# Substitutions in a nanobody directed at a DUF4363 domain-containing protein

Target, a DUF4363 domain-containing protein from a Pyrinomonadaceae bacterium: MKKLLLPIALLSCLAFAGCSKDAEIESFITEFETVTQTMTSKIESGDAEGAKKVFDEKKESLKASWDGIKGARGFQVSEESKKKLMASVTKNVTALSGAVMKGAMKGGNANDMKSLLKEYQDIFKM

Starting nanobody (VHH): QVQLQESGGGLVQAGGSLRLSCAASGSISGFVAMGWYRQAPGKQREFVAISVVELIFYAGSVKGRFTISRDNAKNTVYLQMNSLEPEDTAVYYCNVHRGDSEYWGQGTQVTVSA

Backbone model:
Amino acid sequence: MKKLLLPIALLSCLAFAGCSKDAEIESFITEFETVTQTMTSKIESGDAEGAKKVFDEKKESLKASWDGIKGARGFQVSEESKKKLMASVTKNVTALSGAVMKGAMKGGNANDMKSLLKEYQDIFKM
Amino acid sequence: QVQLQESGGGLVQAGGSLRLSCAASGSISGFVAMGWYRQAPGKQREFVAISVVELIFYAGSVKGRFTISRDNAKNTVYLQMNSLEPEDTAVYYCNVHRGDSEYWGQGTQVTVSA
């Protein structure tokens, strides 16, 4: 049985400067939210080591995905995707930071939690 | 309830500078992200800059010209706008996030004449 003959019409999009990075942004948002919300939940339950493990397993993938989209020019990204990205980053980094501050106020592992938050924030620097 | 008051808008010639301020008041404990959006006539509201904890993000069109800063003691965010261009003409809105809640100011007009 032969394969379907054509999705090659999509390759013409790559030849034009107007090709979108919206799909890459949606992919980043999905992974970023999963990782960040998992870290937040673990910190809220007192599991700072589990949160660090989740981050360490995903940090290279997150950094690579962020690097791929952070340089996108305005014509490559829809206004809707820009809004979704900024809303997602704002909400989820805020929630994680709040959980870290609450956990640090309870005592144990305060320095480890703050260090983890700094490593996490470094993904978005550069 | 969070109330936002923008100020600092006005008319300026191209190449000039303005500094916007947004003071947040009301039940503000714990808010973490403050930033700016703008809307030009006939266009959708677009992201300008935001401060999320220690992270700062800029729209590409304003990076290097605009600087966001915060005074957490005053619950105030600032936008220093340098090298203004006519394309920066818009209503600038303050935006604040606290947990799952999002708040918007009423806006301040910035007009950049050629």
């Amino acid at each position: 049985m032969k394969k379907l003959l054509l999705p090659i019409a999509l390759l013409s999009c790559l030849a034009f400067a107007g090709c979108s990075k919206d799909a890459e942004i949606e992919s980043f948002i999905t992974e970023f939210e999963t990782v960040t919300q998992t870290m937040t939940s673990k910190i809220e339950s007192g599991d700072a080591e589990g949160a660090k493990k989740v981050f360490d397993e995903k940090k290279e993938s997150l950094k690579a995905s962020w690097d791929g989209i952070k340089g996108a020019r305005g014509f490559q990204v829809s206004e809707e995707s820009k809004k979704k990205l900024m809303a997602s980053v704002t909400k989820n980094v805020t929630a994680l930071s709040g959980a870290v501050m609450k956990g640090a106020m309870k005592g144990g592992n305060a320095n480890d939690m703050k260090s983890l938050l700094k490593e996490y924030q470094d993904i978005f620097k550069m | 309830q969070v109330q936002l008051q923008e100020s600092g808008g006005g008319l300026v010639q191209a190449g000039g500078s303005l500094r916007l301020s947004c003071a947040a008041s009301g039940s503000i404990s714990g808010f973490v992200a403050m930033g700016w959006y703008r809307q030009a006539p006939g266009k959708q509201r677009e992201f300008v800059a935001i401060s999320v904890v220690e992270l700062i993000f800029y729209a590409g069109s304003v990076k290097g010209r605009f600087t966001i800063s915060r005074d957490n003691a005053k619950n105030t965010v600032y936008l220093q706008m340098n090298s203004l261009e006519p394309e920066d003409t818009a209503v600038y809105y303050c935006n604040v996030h606290r947990g799952d809640s999002e708040y918007w100011g009423q806006g301040t007009q910035v007009t950049v004449s050629a």

The site is a largely helical surface where the target's hydrophobic W66, M86, V89, V93 and F124 lie alongside the polar T90, T94, S97 and Q121 and several lysines. The starting nanobody meets it mainly through CDR2, with further contacts from CDR1, CDR3 and the framework. Residues are numbered sequentially along each chain, without an antibody numbering scheme.

All structures are predicted, and changes in binding are judged by a computed interface score rather than by experiment. Each variant is compared with the parent sequence, meaning the best design up to that point. Substitutions always refer to the nanobody.

## V52I

V52, in CDR2, rests against the target's T90 and V93. Lengthening it to isoleucine gives a predicted gain, and V52I is carried forward. I52 touches the same residues, while a hydrogen bond appears between framework Q44 and target K83. The extra carbon probably fills the space better while preserving the branching of valine.

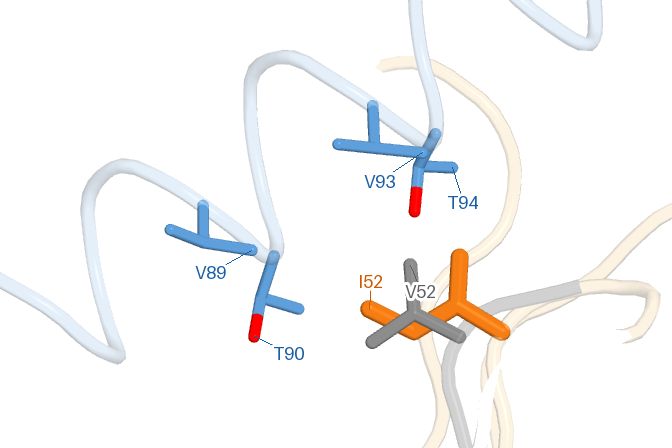
V52I near target V89, T90, V93 and T94, with the old side chain in gray, the new one in orange and target residues in blue. Here and below, any dashes link polar atoms that lie close in one sampled model; the description keeps to bonds found in a majority of the models.

## F31S, I52T, F57Y and H97T

In the parent sequence, F31 of CDR1 contacts target T94 and S97, I52 contacts T90 and V93, and H97 of CDR3 touches T90. F57 of CDR2 sits among target W66, M86, V89 and F124. The variant is far inferior by the score and has no reliable pose. Each substitution puts a hydroxyl at a packing position, which may be costly to bury, but their effects cannot be separated.

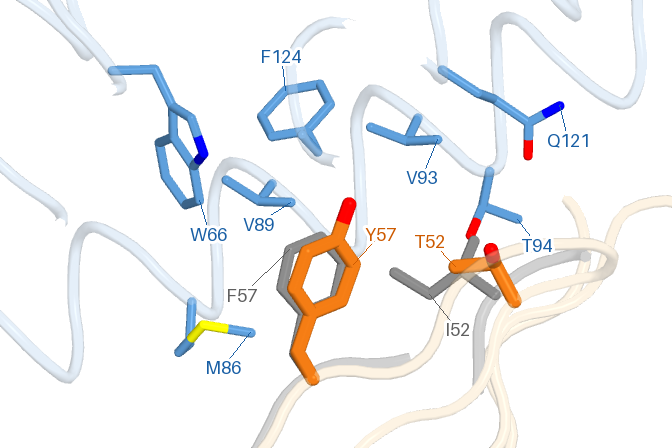
F57Y and I52T, laid onto the parent's pose, near target W66, M86, V89, V93 and F124.

## F31Y, I52A, L55Y and F57L

This variant alters F31, I52 and F57 together with L55, a CDR2 residue lying against target Q121, F124 and K125. The result is a large predicted loss, and the nanobody cannot be placed with confidence. Shrinking positions 52 and 57 while enlarging 31 and 55 plausibly spoils the fit, although no single substitution can be blamed.

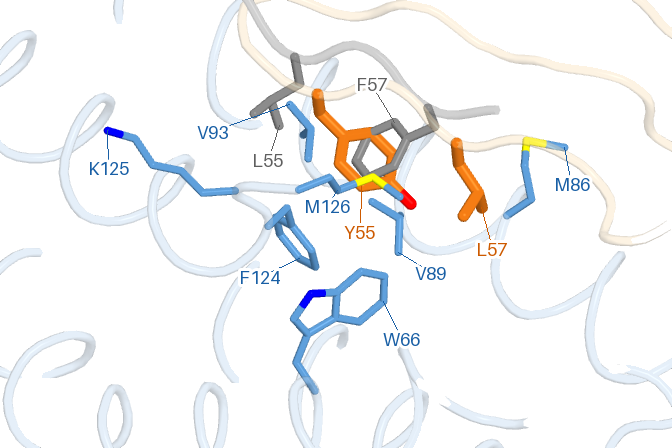
L55Y and F57L near target W66, M86, V89, F124 and K125.

## L55M

Here only L55 changes, with methionine replacing it beside target Q121, F124 and K125. Despite the similar chemistry, a large predicted loss follows, and no dependable complex emerges. Methionine is unbranched and more flexible, so the site may need leucine's shape as well as its hydrophobicity.

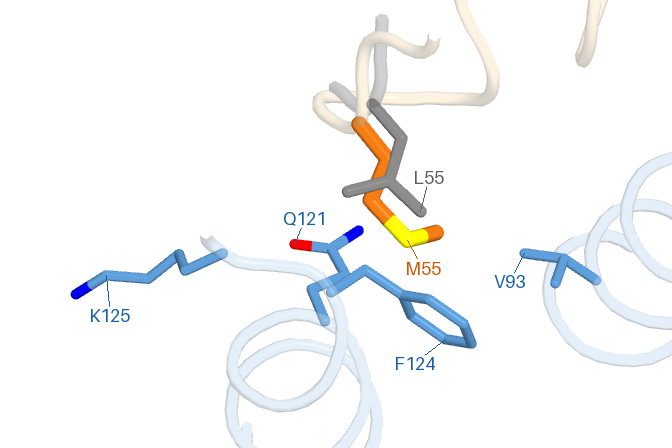
L55M near target V93, Q121, F124 and K125.

## V53D

V53, in CDR2, only grazes the target's S97 and Q121. The aspartate variant is superior by the score and becomes the parent sequence. D53 forms hydrogen bonds with both residues and also lies against Q121. The likely advantage is that a carboxylate can accept bonds from the serine hydroxyl and glutamine amide, which valine's side chain cannot.

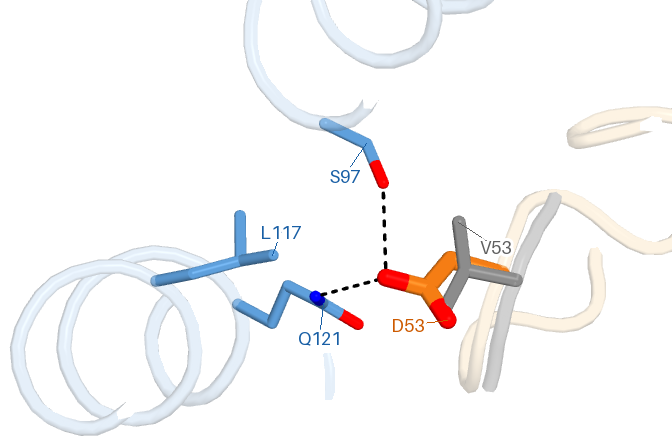
V53D near target S97, L117 and Q121.

## G99V

G99, in CDR3, makes marginal contact with target T94. Placing valine here causes a large predicted loss and leaves the pose uncertain. Glycine permits backbone shapes that valine disfavors, so the loop, with its present neighboring residues, may accommodate the branched side chain poorly.

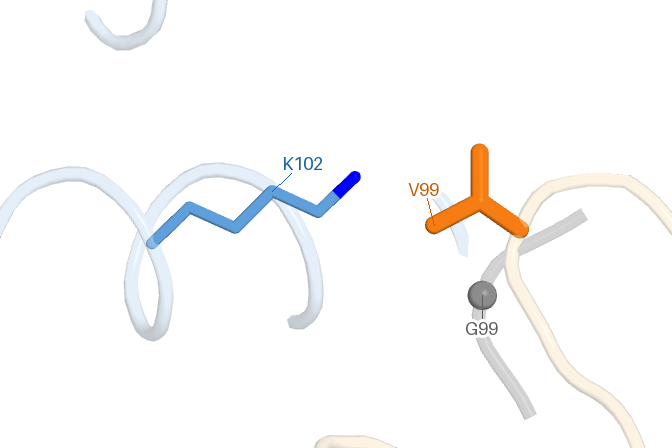
G99V near target K102.

## E102S

The nanobody's E102, also in CDR3, has no persistent contact with the target. With serine in its place, the variant is far inferior by the score and lacks a credible pose. Direct contacts do not explain this result.

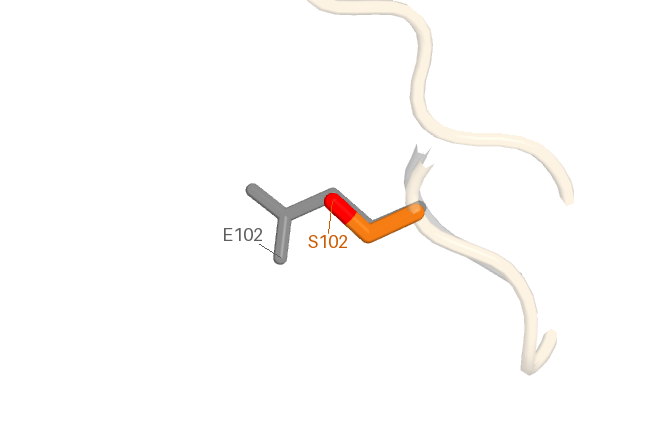
E102S, laid onto the parent's pose, with no target residue close enough to draw.

## V32N, I52L, E54T and H97L

V32 of CDR1 touches target T94 and M101, I52 now contacts V89, T90 and V93, and H97 touches T90. E54 of CDR2 forms salt bridges with target K118 and K125 and a backbone hydrogen bond with Q121. Replacing all four brings a large predicted loss, with no well-defined complex. Removing the charge that pairs with the lysines could contribute, as could the altered packing at the other positions.

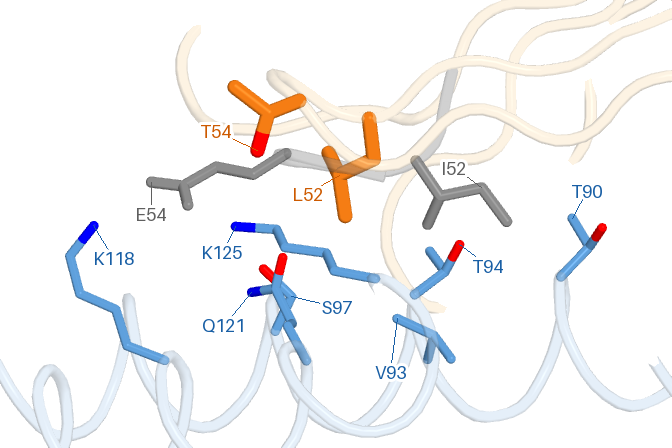
I52L and E54T, laid onto the parent's pose, near target T90, V93, K118, Q121 and K125.

## A33Y

A33, in CDR1, lies just within reach of target T90 and T94. Tyrosine at this position is far inferior by the score. Y33 does press against both threonines, and I52 picks up T94, but established contacts disappear: D53 loses its hydrogen bond to target S97, E54 its backbone bond to Q121, and H97 its contact with T90. The ring probably acts as a wedge, making local contacts at the expense of the wider fit.

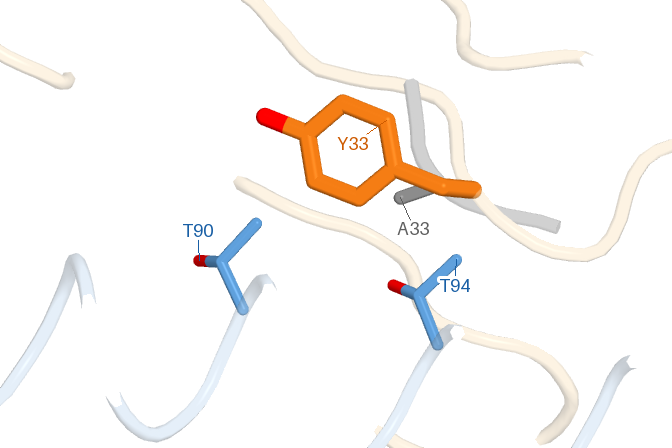
A33Y near target T90 and T94.

## D53Y

Tyrosine next replaces D53, which is hydrogen bonded to target S97 and Q121. The predicted loss is large, and the model finds no convincing placement. Although tyrosine can form hydrogen bonds, its hydroxyl sits at the end of a bulky ring, probably too far out for partners that aspartate reaches.

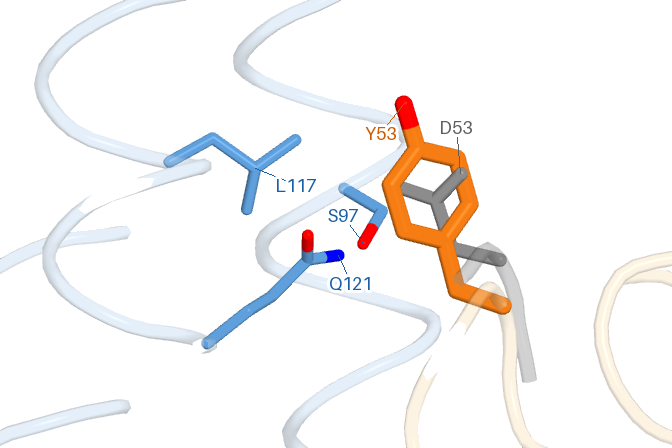
D53Y near target S97, L117 and Q121.

## G30S, H97Q, G99V and D100G

G30 of CDR1 and D100 of CDR3 have no stable target contact, while H97 touches target T90 and G99 skims T94. Together, the four substitutions yield a predicted gain, and all enter the parent sequence.

V99 now rests on T94, Q97 only brushes T90 and T94, and S30 and G100 still make no lasting contact. Because G99V alone produces a large predicted loss, its effect evidently depends on the accompanying changes. Glycine at position 100 may restore flexibility lost at 99, but no variant isolates this effect.

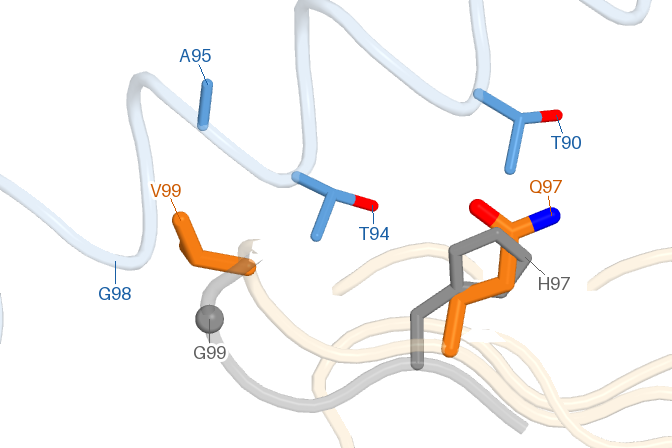
H97Q and G99V near target T90, T94, A95 and G98.

## E102S with the revised CDR3

E102 still has no regular partner on the target when serine is tested in the new parent sequence. The variant is inferior by the score, though the gap is smaller than before. S102 makes no steady contact either, yet D53 loses its hydrogen bond to target S97. Both tests suggest an indirect role for E102, perhaps through loop shape or overall charge.

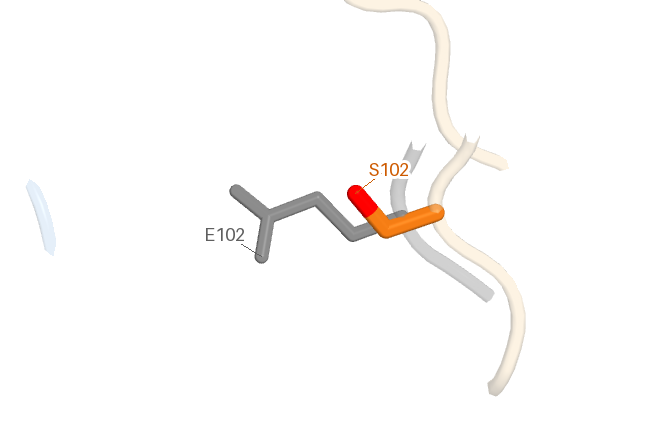
E102S, with no target residue close enough to draw.

## L55N

Asparagine replaces L55 at its contact with target Q121, F124 and K125. This produces a large predicted loss and no trustworthy pose. Asparagine roughly resembles leucine in outline, but its polar amide is likely a poor partner for the F124 ring. Taken with L55M, this suggests that shape and hydrophobicity both matter.

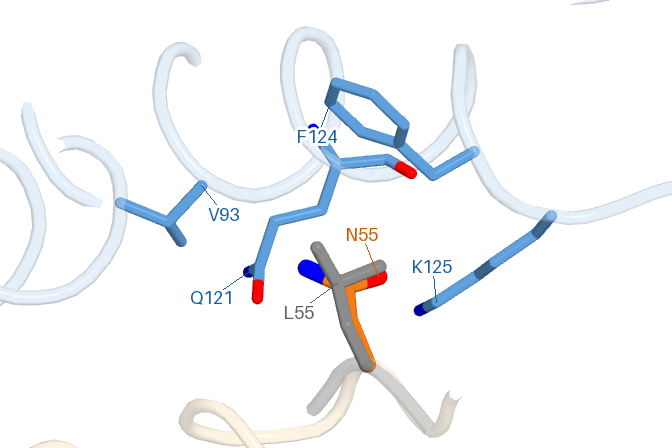
L55N, laid onto the parent's pose, near target V93, Q121, F124 and K125.

## D53N

In the current parent sequence, D53 forms a hydrogen bond with target S97 and lies against both S97 and Q121. Its neutral counterpart, asparagine, is essentially level by the score, and D53 is retained. N53 bonds to both S97 and Q121, which suggests that short polar reach matters more here than negative charge.

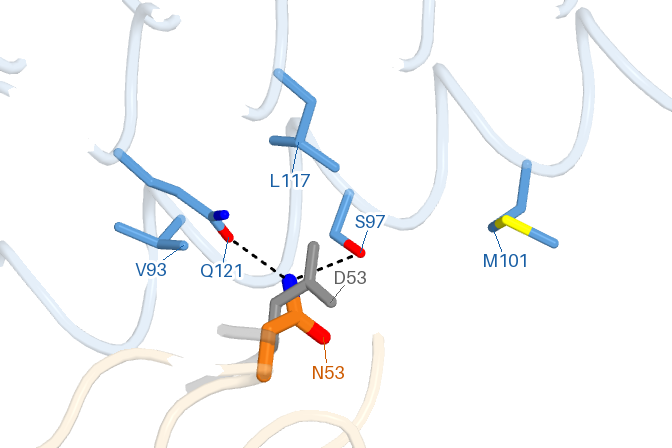
D53N near target V93, S97, M101, L117 and Q121.

## D53A

Alanine removes the carboxylate that D53 presents to target S97 and Q121. The outcome is a predicted loss. A53 keeps only faint contact with the two residues and offers no side-chain hydrogen bond. Missing that bond appears to carry a cost, though a smaller one than introducing the bulk of tyrosine.

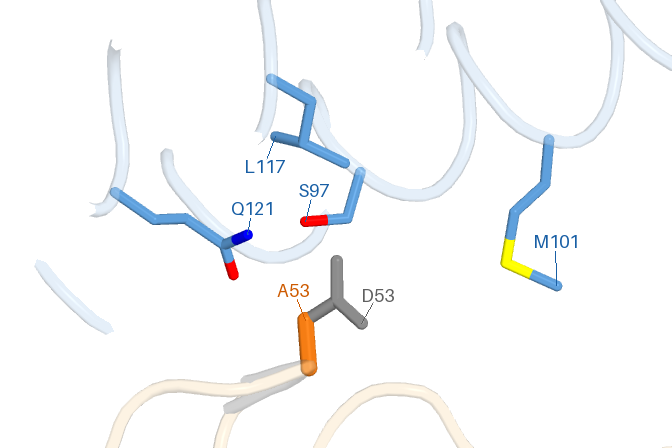
D53A near target S97, M101, L117 and Q121.

## L55A

L55, still set against target Q121, F124 and K125, is shortened to alanine. By the score the variant is far inferior, and its position on the target is unresolved. A methyl group probably cannot cover the surface that leucine does, consistent with a need for a full-sized, branched hydrophobic side chain.

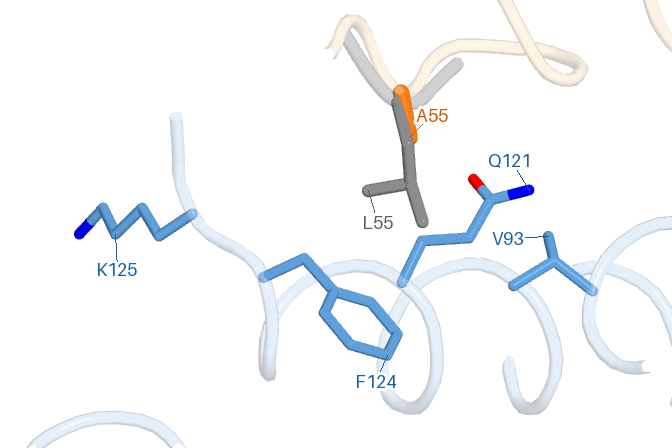
L55A near target V93, Q121, F124 and K125.

## Final design and preferences of the target

The best design overall carries G30S, V52I, V53D, H97Q, G99V and D100G. It is far superior to the starting nanobody by the score, and its interface is predicted with confidence.

Final sequence: QVQLQESGGGLVQAGGSLRLSCAASGSISSFVAMGWYRQAPGKQREFVAISIDELIFYAGSVKGRFTISRDNAKNTVYLQMNSLEPEDTAVYYCNVQRVGSEYWGQGTQVTVSA

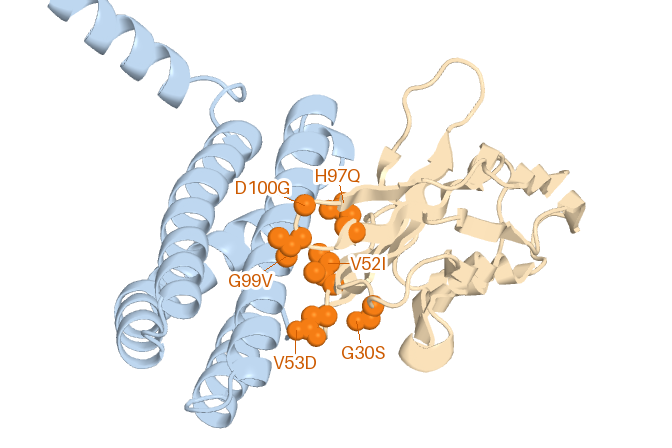
The final complex, with the target in pale blue, the nanobody in pale orange and side chains that differ from the start as orange spheres.

The predictions favor an interface centered on CDR2, with closely fitted hydrophobic side chains. Isoleucine at 52 covers target V89, T90 and V93. Leucine at 55 meets Q121, F124 and K125, and every replacement tested there brings a large predicted loss. F57 lies among target W66, M86, V89 and F124, although its importance is inferred from contacts and combined substitutions only.

Between these positions, the predictions favor polar residues: aspartate or asparagine at 53 for hydrogen bonding with target S97 and Q121, and probably glutamate at 54, which pairs with K125 but is never varied alone. Around this core, the nanobody's F47 contacts target M86, I50 contacts T90, V32 and V99 contact T94, and Q44 bonds to K83.

The computed results argue against bulky rings at nanobody positions 33 and 53, stripping the polar group from 53, and exchanging E102 for serine despite its lack of contacts. Valine at 99 is favored only in the company of S30, Q97 and G100, so these substitutions are best kept as a set.